# Shaping a minibinder against a BirA-family protein

The target is a BirA-family biotin operon repressor / biotin-[acetyl-CoA-carboxylase] ligase from Sharpea azabuensis, possibly a single domain of it. The site comprises its N-terminal strand, adjoining loops and nearby helices, and the binder is an 84-residue miniprotein.

Target sequence: MNSVQIIEFDELDSTNLYLEKHINQFQDFTVVRSNYQSAGRGRHLHRWTSKKGEDLLLSILFKKERQPYIYTITAAYALLKLLAAYSIEASIKFPNDIYVNNQKIAGILTKAIYQDHYLGTIVGIGLNVKNKNYIAMESILQTDIDLHRLMMQFIDIYRQYLQYDFRKIIEEVNAHSYLKGKWMYFKNYGRVCFIGLDCKGQVGMKCDEGIVYLPLNEITIGKL

Starting binder: MIVRVWVKFYDENGNYQNWYLEVNYDDDDDDDDDDDDKKLPANVAIYDDDGNKVKAEVLAYKDDDDRYLELKYGDFEFKIFLPD

The two are predicted to dock like this:
Amino acid sequence: MNSVQIIEFDELDSTNLYLEKHINQFQDFTVVRSNYQSAGRGRHLHRWTSKKGEDLLLSILFKKERQPYIYTITAAYALLKLLAAYSIEASIKFPNDIYVNNQKIAGILTKAIYQDHYLGTIVGIGLNVKNKNYIAMESILQTDIDLHRLMMQFIDIYRQYLQYDFRKIIEEVNAHSYLKGKWMYFKNYGRVCFIGLDCKGQVGMKCDEGIVYLPLNEITIGKL
Amino acid sequence: MIVRVWVKFYDENGNYQNWYLEVNYDDDDDDDDDDDDKKLPANVAIYDDDGNKVKAEVLAYKDDDDRYLELKYGDFEFKIFLPD
């Protein structure tokens, strides 16, 4: 069982950048949270924007080298379980986004850091809690939520599911996929229907001539 | 400059510790004390959840463009980097 170290600040440029800058000085499962991020990062150069004290903004450092999709997908499932504990039904818009009522409530950014060798993996998480410009937990629940307590609940859930058989995680995640059963046009494949992820991190899609599997990094799902 | 840091860990007895640190340091590089590149003159106060002062060894340092604390508490020793 790893010892948890948690560090919280009123303000940082980015919790991901803080861990990355000091990656060799921290242990496995170090958590950094901040009430505000002046340079918050999202996927594909997008920014995570929030006001001070409105959202759960944290990053977690891992020193065990695993495929990044394992960390990302398990974090997505942990967020589903967290939201379900608050009676909020959510779905996963693969690979990084958590949706409630057709709106993004949370995002995940995973970055593996190498130089001459593996240094660590950083998982950044933003969850709209008190946010007034986007769907958020407090607007759904009509009650105040303590960000620190919410963080502790998430961390416990995430650590627990990182110990689970990943095949079982994939089954549960696929059952809660935002795109499940939806047809769309995709690249050179024509009409496809997203059917889920496999245990090798590939995206399964049904097309007219059968089922194809593509690596997750070749897919930008959800640009509809 | 005042930095507020909250640190959480399990101590040597397995007890969950939740500390509040208030760090007040001068961001001026023209310090003429004992060491030119290592010591950071800083006042550090540590409080537990009950608001009681915590007895721990705390030293503040500056190395290149990093400012950090080294904390010792029982068998635990860890480093906290202060924000830029």

All structures and binding effects described here are computed, not measured. Each mutant is built from and compared with the baseline, the best design so far. Substitutions always refer to the binder.

## F81M/P83A/D84E

Problem: Binder Phe81 rests against target Tyr18, His22, Gln25 and Phe26, and its backbone hydrogen-bonds to Tyr18. Pro83 contacts target Phe9 and Leu12, while Asp84 forms a salt bridge with target Lys21. What does F81M/P83A/D84E do?

Solution: The mutant underperforms in silico, and its placement on the target is uncertain. Removing both rings may cost shape fit, although the substitutions cannot be judged separately.

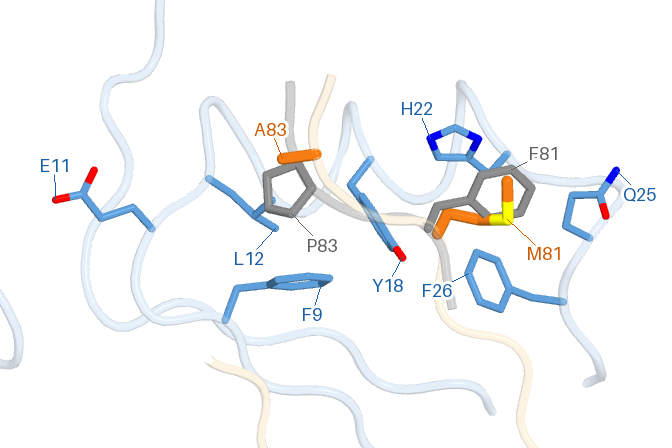
F81M and P83A near target Phe9, Leu12, Tyr18 and Phe26, with old side chains gray, new ones orange and target residues blue. Only one of the repeated predictions is pictured each time, with dashes for its possible hydrogen bonds; the discussion ignores those that don't recur across predictions.

## K79L/F81W

Problem: Binder Lys79 hydrogen-bonds to target Gln25, which Phe81 also contacts. How does K79L/F81W, with a nonpolar chain and a larger ring, compare?

Solution: It is expected to reduce affinity, and no reliable binding mode emerges. Leucine cannot make lysine's hydrogen bond, and tryptophan may be too bulky.

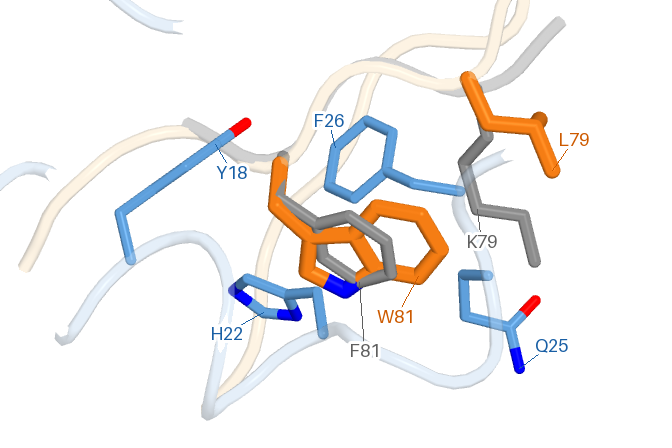
F81W and K79L beside target Tyr18, His22, Gln25 and Phe26.

## K79L/F81N/P83A

Problem: K79L/F81N/P83A replaces the binder's hydrogen-bond partner for target Gln25 and its rings against target Tyr18 and Leu12. Do smaller side chains suit this surface?

Solution: This mutant also underperforms in silico, without a trustworthy pose. A short, polar asparagine is probably a poor match for aromatic neighbors.

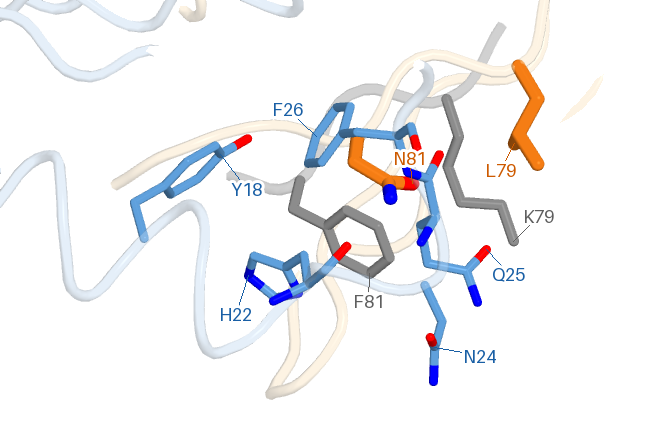
F81N and K79L, laid onto the baseline pose, near target Tyr18, His22, Gln25 and Phe26.

## I2L/K8L

Problem: Binder Ile2 makes no steady target contact. Lys8 pairs backbones with target Ile6, touches its side chain and forms a salt bridge with target Glu8. What follows from I2L/K8L?

Solution: The pair is expected to enhance affinity greatly and becomes the baseline. Leu8 gives up the salt bridge but keeps the Ile6 contacts, adds backbone bonding to target Gln5 and nestles against target His148 and Met152. Binder Tyr10 and Phe78 now reach target Gln5 and Val4, respectively.

Leu2 stays off the interface, so K8L is the likelier cause, though it is not tested alone. Covering a largely nonpolar patch can be worth more than an exposed salt bridge, whose charges are already well hydrated.

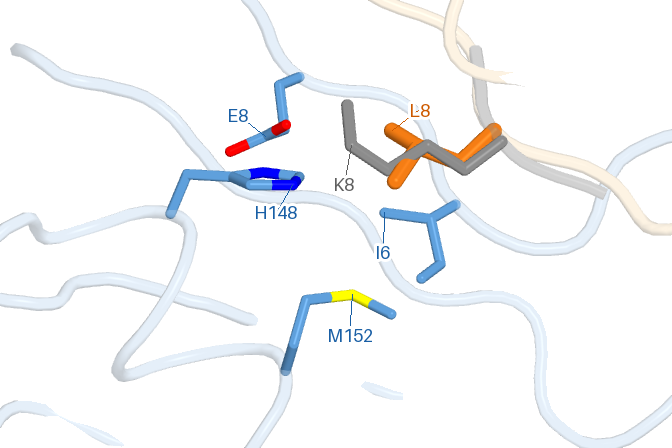
K8L among target Ile6, Glu8, His148 and Met152.

## D65A/K79E

Problem: In the new baseline, binder Asp65 grazes target Lys21, and Lys79 grazes target Gln25 and Phe26. Does D65A/K79E matter at such light contacts?

Solution: It does, as the mutant underperforms in silico. Ala65 has no steady partner, and Glu79 only brushes target Gln5. Binder Trp6 loses target Asp10, while Leu8 and Tyr10 lose their links to target Gln5. The charge changes may unsettle the strand pairing indirectly.

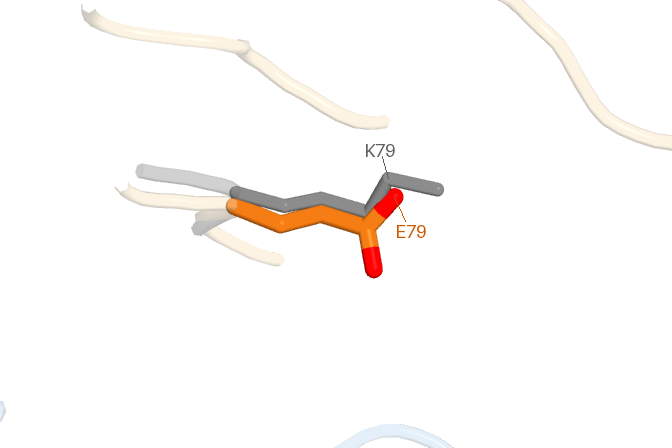
K79E, with the old binder laid onto the new pose and no target residue close enough to draw.

## D66Q/F81Y

Problem: Binder Asp66 forms a salt bridge with target Lys21, and Phe81 lies among target Tyr18, His22, Gln25 and Phe26. D66Q/F81Y removes a charge and adds a hydroxyl. With what effect?

Solution: The change is expected to reduce affinity. The binder shifts, with Tyr81 keeping the phenylalanine's contacts and Gln66 merely skimming target His22. The lost salt bridge is the more plausible cause.

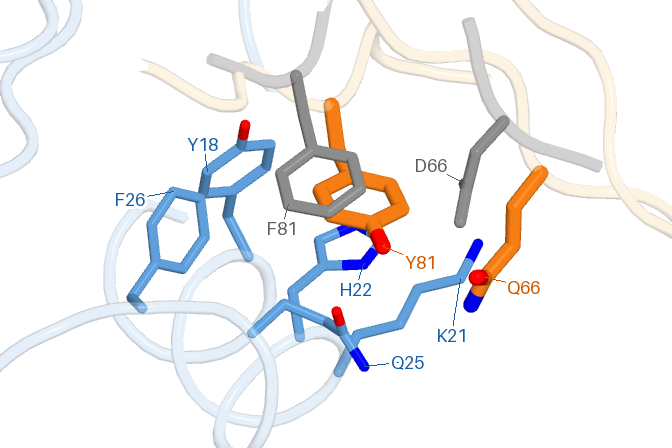
F81Y and D66Q near target Tyr18, Lys21, His22 and Phe26.

## Y16H/D65Y/F81Q

Problem: Binder Tyr16 leans on target Met152, Asp65 grazes target Lys21, and Phe81 sits against target Tyr18 and its neighbors. How does Y16H/D65Y/F81Q fare?

Solution: It underperforms in silico by a wide margin. His16 hydrogen-bonds to target Arg159, Tyr65 finds no steady partner, and Gln81 retains only target Gln25 and Phe26. The paired strands also slip out of register, with binder Trp6 bonding to target Ile6 instead of Glu8. The new hydrogen bond probably cannot repay the lost ring packing.

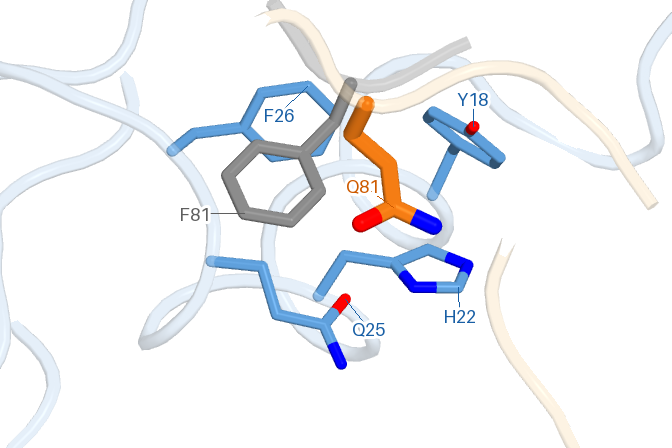
F81Q near target Tyr18, His22, Gln25 and Phe26, with the old binder laid onto the new pose.

## W6Y/F9Y/D66E

Problem: Binder Trp6 pairs backbones with target Glu8 and covers target Glu8, Phe9 and Asp10. Binder Phe9 lightly touches target Ser3 through Gln5, and Asp66 pairs with target Lys21. What comes of the conservative set W6Y/F9Y/D66E?

Solution: Together these substitutions are expected to reduce affinity. The register slips: Tyr6 pairs with target Ile6 and reaches target His148, and binder Leu8 moves to target Val4. Tyr9 contacts target Ser3, while Glu66 only skims target Lys21 and His22. The smaller ring at position 6 may hold the original alignment less well.

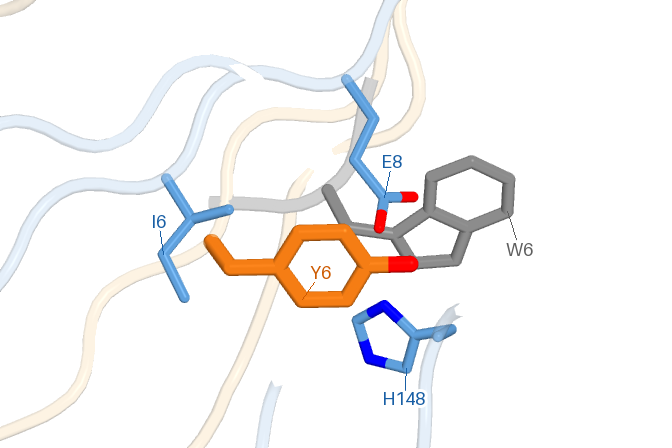
W6Y near target Ile6, Glu8 and His148, with the old binder laid onto the new pose.

## V7L/F76Q

Problem: Binder Val7 rests on target Val4, and Phe76 brushes target Met1 and Asn2. Is V7L/F76Q a better fit?

Solution: In silico, it underperforms. Leu7 only grazes target Ser3 and Val4, Gln76 has no steady contact, and binder Trp6 slides to target Ile6. Valine favors strands more than leucine does, which may contribute. Evidently the register can slip even with tryptophan in place.

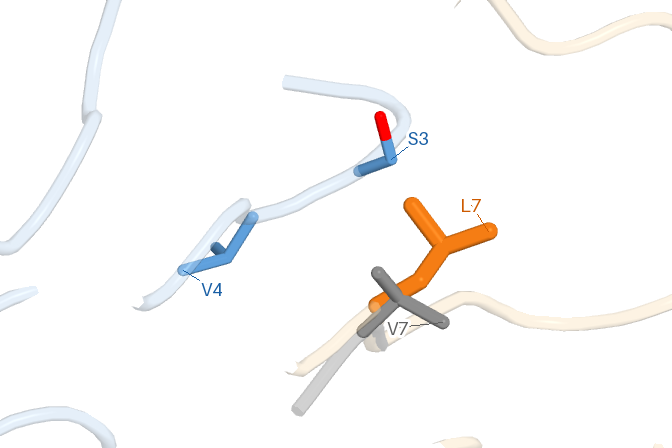
V7L near target Ser3 and Val4, with the old binder laid onto the new pose.

## L8R/D66K

Problem: Binder Leu8 sits against target Ile6, His148 and Met152, while Asp66 pairs with target Lys21. What happens when L8R/D66K makes both positive?

Solution: The mutant is expected to reduce affinity sharply, and its pose is unreliable. Arg8 would bring charge back to a largely nonpolar patch, and Lys66 would probably repel target Lys21.

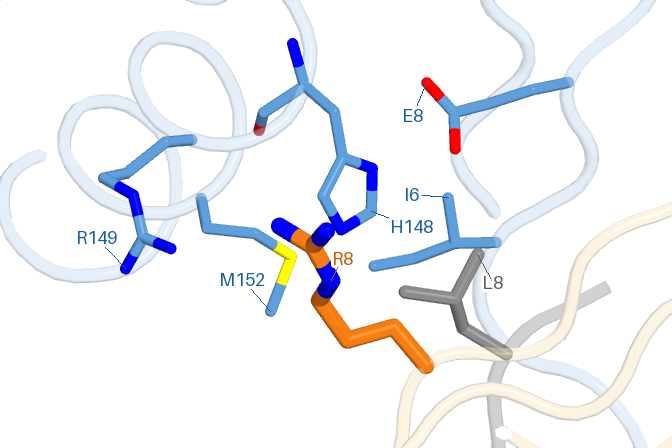
L8R, laid onto the baseline pose, near target Ile6, Glu8, His148 and Met152.

## R4A/F76M/K79R

Problem: Binder Arg4 lightly touches target Glu8 through Asp10, Phe76 brushes target Met1 and Asn2, and Lys79 grazes target Gln25 and Phe26. How does R4A/F76M/K79R compare?

Solution: It heavily underperforms in silico, with no dependable placement. Such faint contacts do not explain the size of the drop, although Arg4 may offer useful attraction to the acidic target strand.

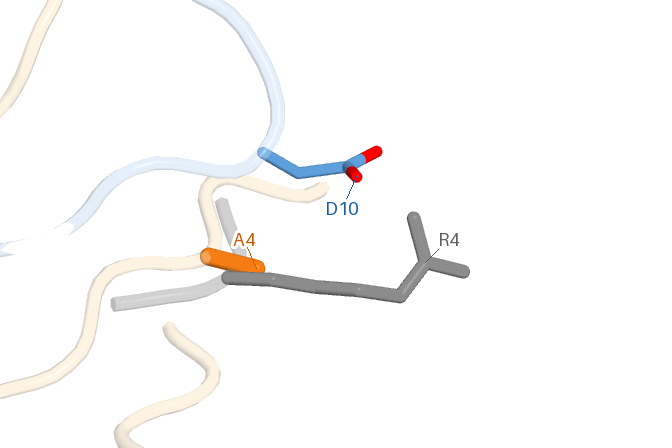
R4A, laid onto the baseline pose, near target Asp10.

## W6G/L8N/Y16L

Problem: Binder Trp6 covers target Glu8 through Asp10, Leu8 contacts target Ile6, His148 and Met152, and Tyr16 also meets Met152. What does W6G/L8N/Y16L do to this face?

Solution: A large reduction in affinity is expected, and the binding mode is uncertain. Glycine removes a broad side chain and tends to loosen strands, while asparagine puts a polar group on the nonpolar patch. Either could be costly.

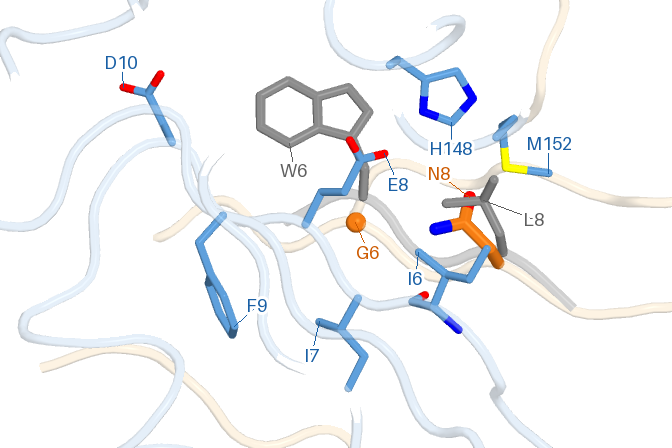
L8N and W6G, laid onto the baseline pose, near target Ile6, Glu8, Asp10 and Met152.

## D66E/Y68F/F78V

Problem: Binder Asp66 forms a salt bridge with target Lys21, Tyr68 has no steady target contact, and Phe78 rests on target Val4. What is the effect of D66E/Y68F/F78V?

Solution: This mutant strongly outperforms the baseline in silico and replaces it. Glu66 keeps the salt bridge, lies along target Lys21 and hydrogen-bonds to target His22. Phe68 stays off the interface, and Val78 just brushes target Gln5.

Binder Tyr10 leaves target Gln5 to pair backbones with target Val4 and rest against it, while binder Phe9 takes up Gln5. Binder Leu8 loses its backbone bond to Gln5, and Tyr16 loses target Met152.

Glutamate's reach may help, and the smaller Val78 may make room for Tyr10. Since D66E also appeared in a mutant that underperformed, the credit belongs to the combination.

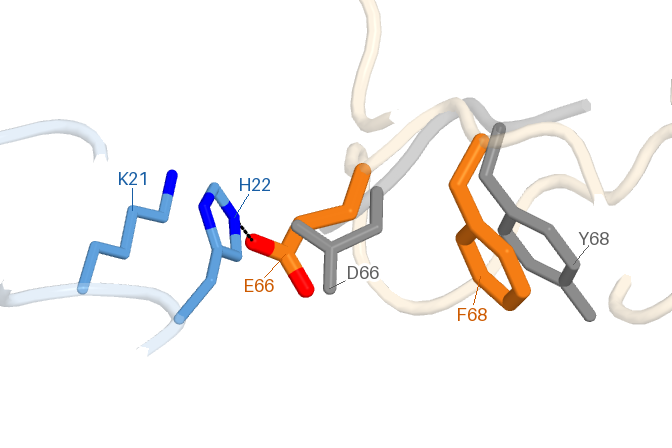
D66E and Y68F, with target Lys21 and His22.

## W6Y/F81P

Problem: Binder Trp6 still pairs with target Glu8, and Phe81 contacts target Tyr18, His22, Gln25 and Phe26. How does this baseline respond to W6Y/F81P?

Solution: Affinity is expected to fall. Pro81 keeps the same partners, but Tyr6 moves to target Gln5 and Ile6 and hydrogen-bonds to target His148. Binder Arg4 loses its salt bridge with target Asp10, and Leu8 its backbone bond to target Ile6. Both Tyr6 mutants slip, which suggests that tryptophan suits the original register better.

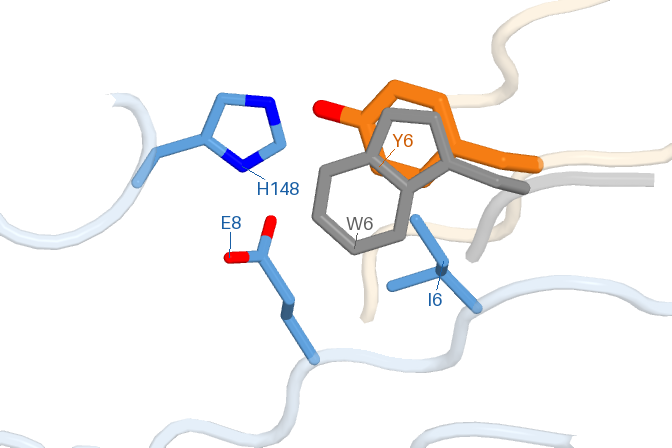
W6Y near target Ile6, Glu8 and His148, with the old binder laid onto the new pose.

## R4K/Y10K/F81P

Problem: Binder Arg4 forms a salt bridge with target Asp10, Tyr10 pairs with target Val4 and touches target Met152, and Phe81 lies against target Tyr18. Where does R4K/Y10K/F81P lead?

Solution: The mutant underperforms in silico, and its pose shifts. Lys4 pairs backbones with target Asp10 but makes no salt bridge, Lys10 only skims target Ser3 and Gln5, and Pro81 keeps the old partners. Losing the tyrosine's hold on one end of the target strand probably contributes.

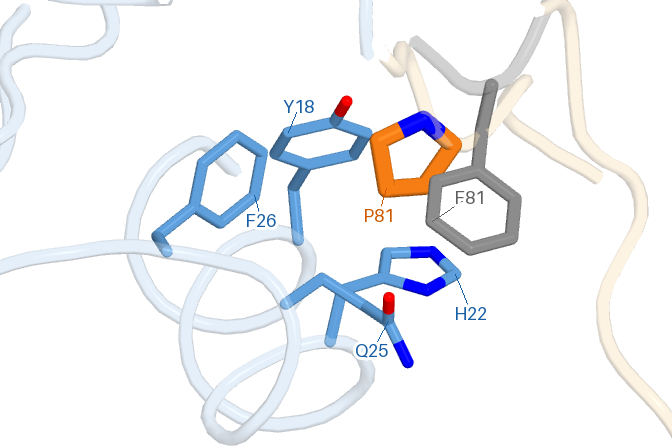
F81P among target Tyr18, His22, Gln25 and Phe26.

## D34S/F81P

Problem: Binder Asp34 lies in a helix with no steady target contact, whereas Phe81 meets target Tyr18, His22, Gln25 and Phe26. What does D34S/F81P change?

Solution: It is expected to reduce affinity substantially. Ser34 stays off the interface, and Pro81 loses target Gln25. Binder Ile80 gains target Ile7, but binder Phe9 loses target Ser3 and Gln5, and Tyr10 its backbone bond to target Val4. Every Pro81 mutant underperforms, perhaps because proline distorts the binder's strand, though it is never tested alone.

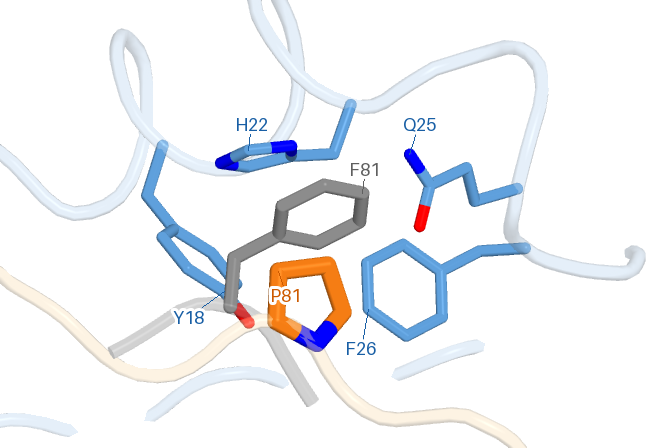
F81P beside target Tyr18, His22, Gln25 and Phe26.

## R4Q/E12W/F76W

Problem: Binder Arg4 pairs its charge with target Asp10, Glu12 grazes target Met1 and Asn2, and Phe76 grazes target Gln5. How does R4Q/E12W/F76W, with a neutral amide and added bulk, perform?

Solution: It underperforms markedly in silico. Trp12 reaches target Asn2, Val4 and Arg159, and Trp76 meets target Ser3. However, Gln4 forms no salt bridge, binder Phe9 loses target Ser3 and Gln5, and Glu66 no longer lies along target Lys21. The added contacts seem not to make up for those lost.

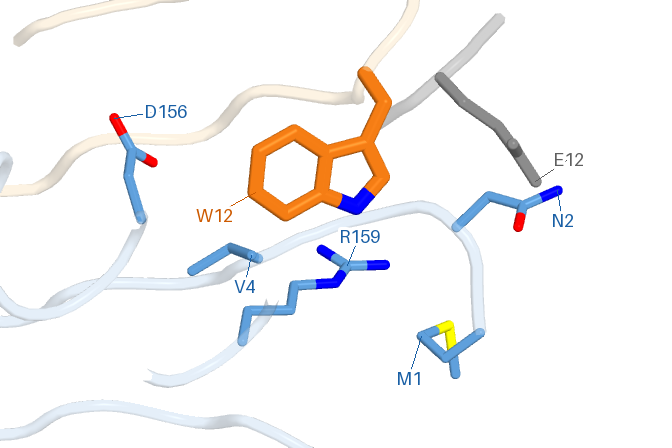
E12W near target Asn2, Val4 and Arg159.

## What the target wants

The best design carries I2L/K8L and D66E/Y68F/F78V. It far outperforms the starting binder in silico, and its interface is predicted with confidence.

Final binder: MLVRVWVLFYDENGNYQNWYLEVNYDDDDDDDDDDDDKKLPANVAIYDDDGNKVKAEVLAYKDDDERFLELKYGDFEVKIFLPD

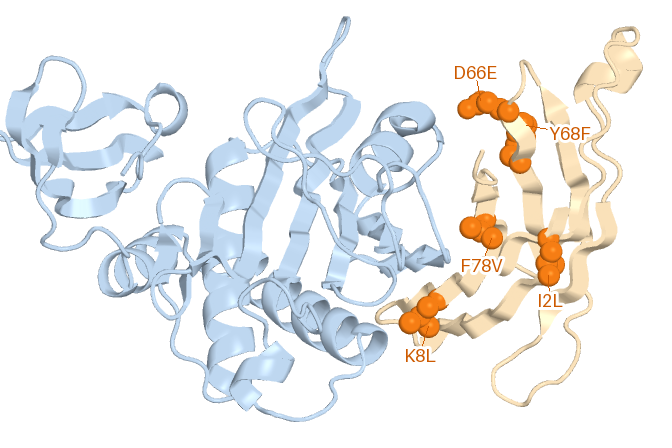
The final complex, with the target pale blue, the binder pale orange and side chains that differ from the start as orange spheres.

The predictions favor a binder strand held in register, with Trp6, Leu8 and Tyr10 pairing backbones with target Glu8, Ile6 and Val4, respectively. Position 6 appears to want a broad aromatic ring, position 8 a nonpolar chain against target Ile6 and Met152, and position 10 a ring over target Val4 and Met152. Binder Val5, Ile80 and Pro83 add nonpolar cover for target Phe9.

Beside the strand, the models favor binder Phe81 against target Tyr18, His22, Gln25 and Phe26. They also favor well-matched polar partners: binder Arg4 for target Asp10, Glu66 for target Lys21 and His22, and Lys79 for target Gln25.

The predictions argue against charged or polar side chains at binder position 8, removing the charge at 4 or 66, replacing Phe81, and changes that slide the strand. Because substitutions always come in groups, each single-position preference remains an inference.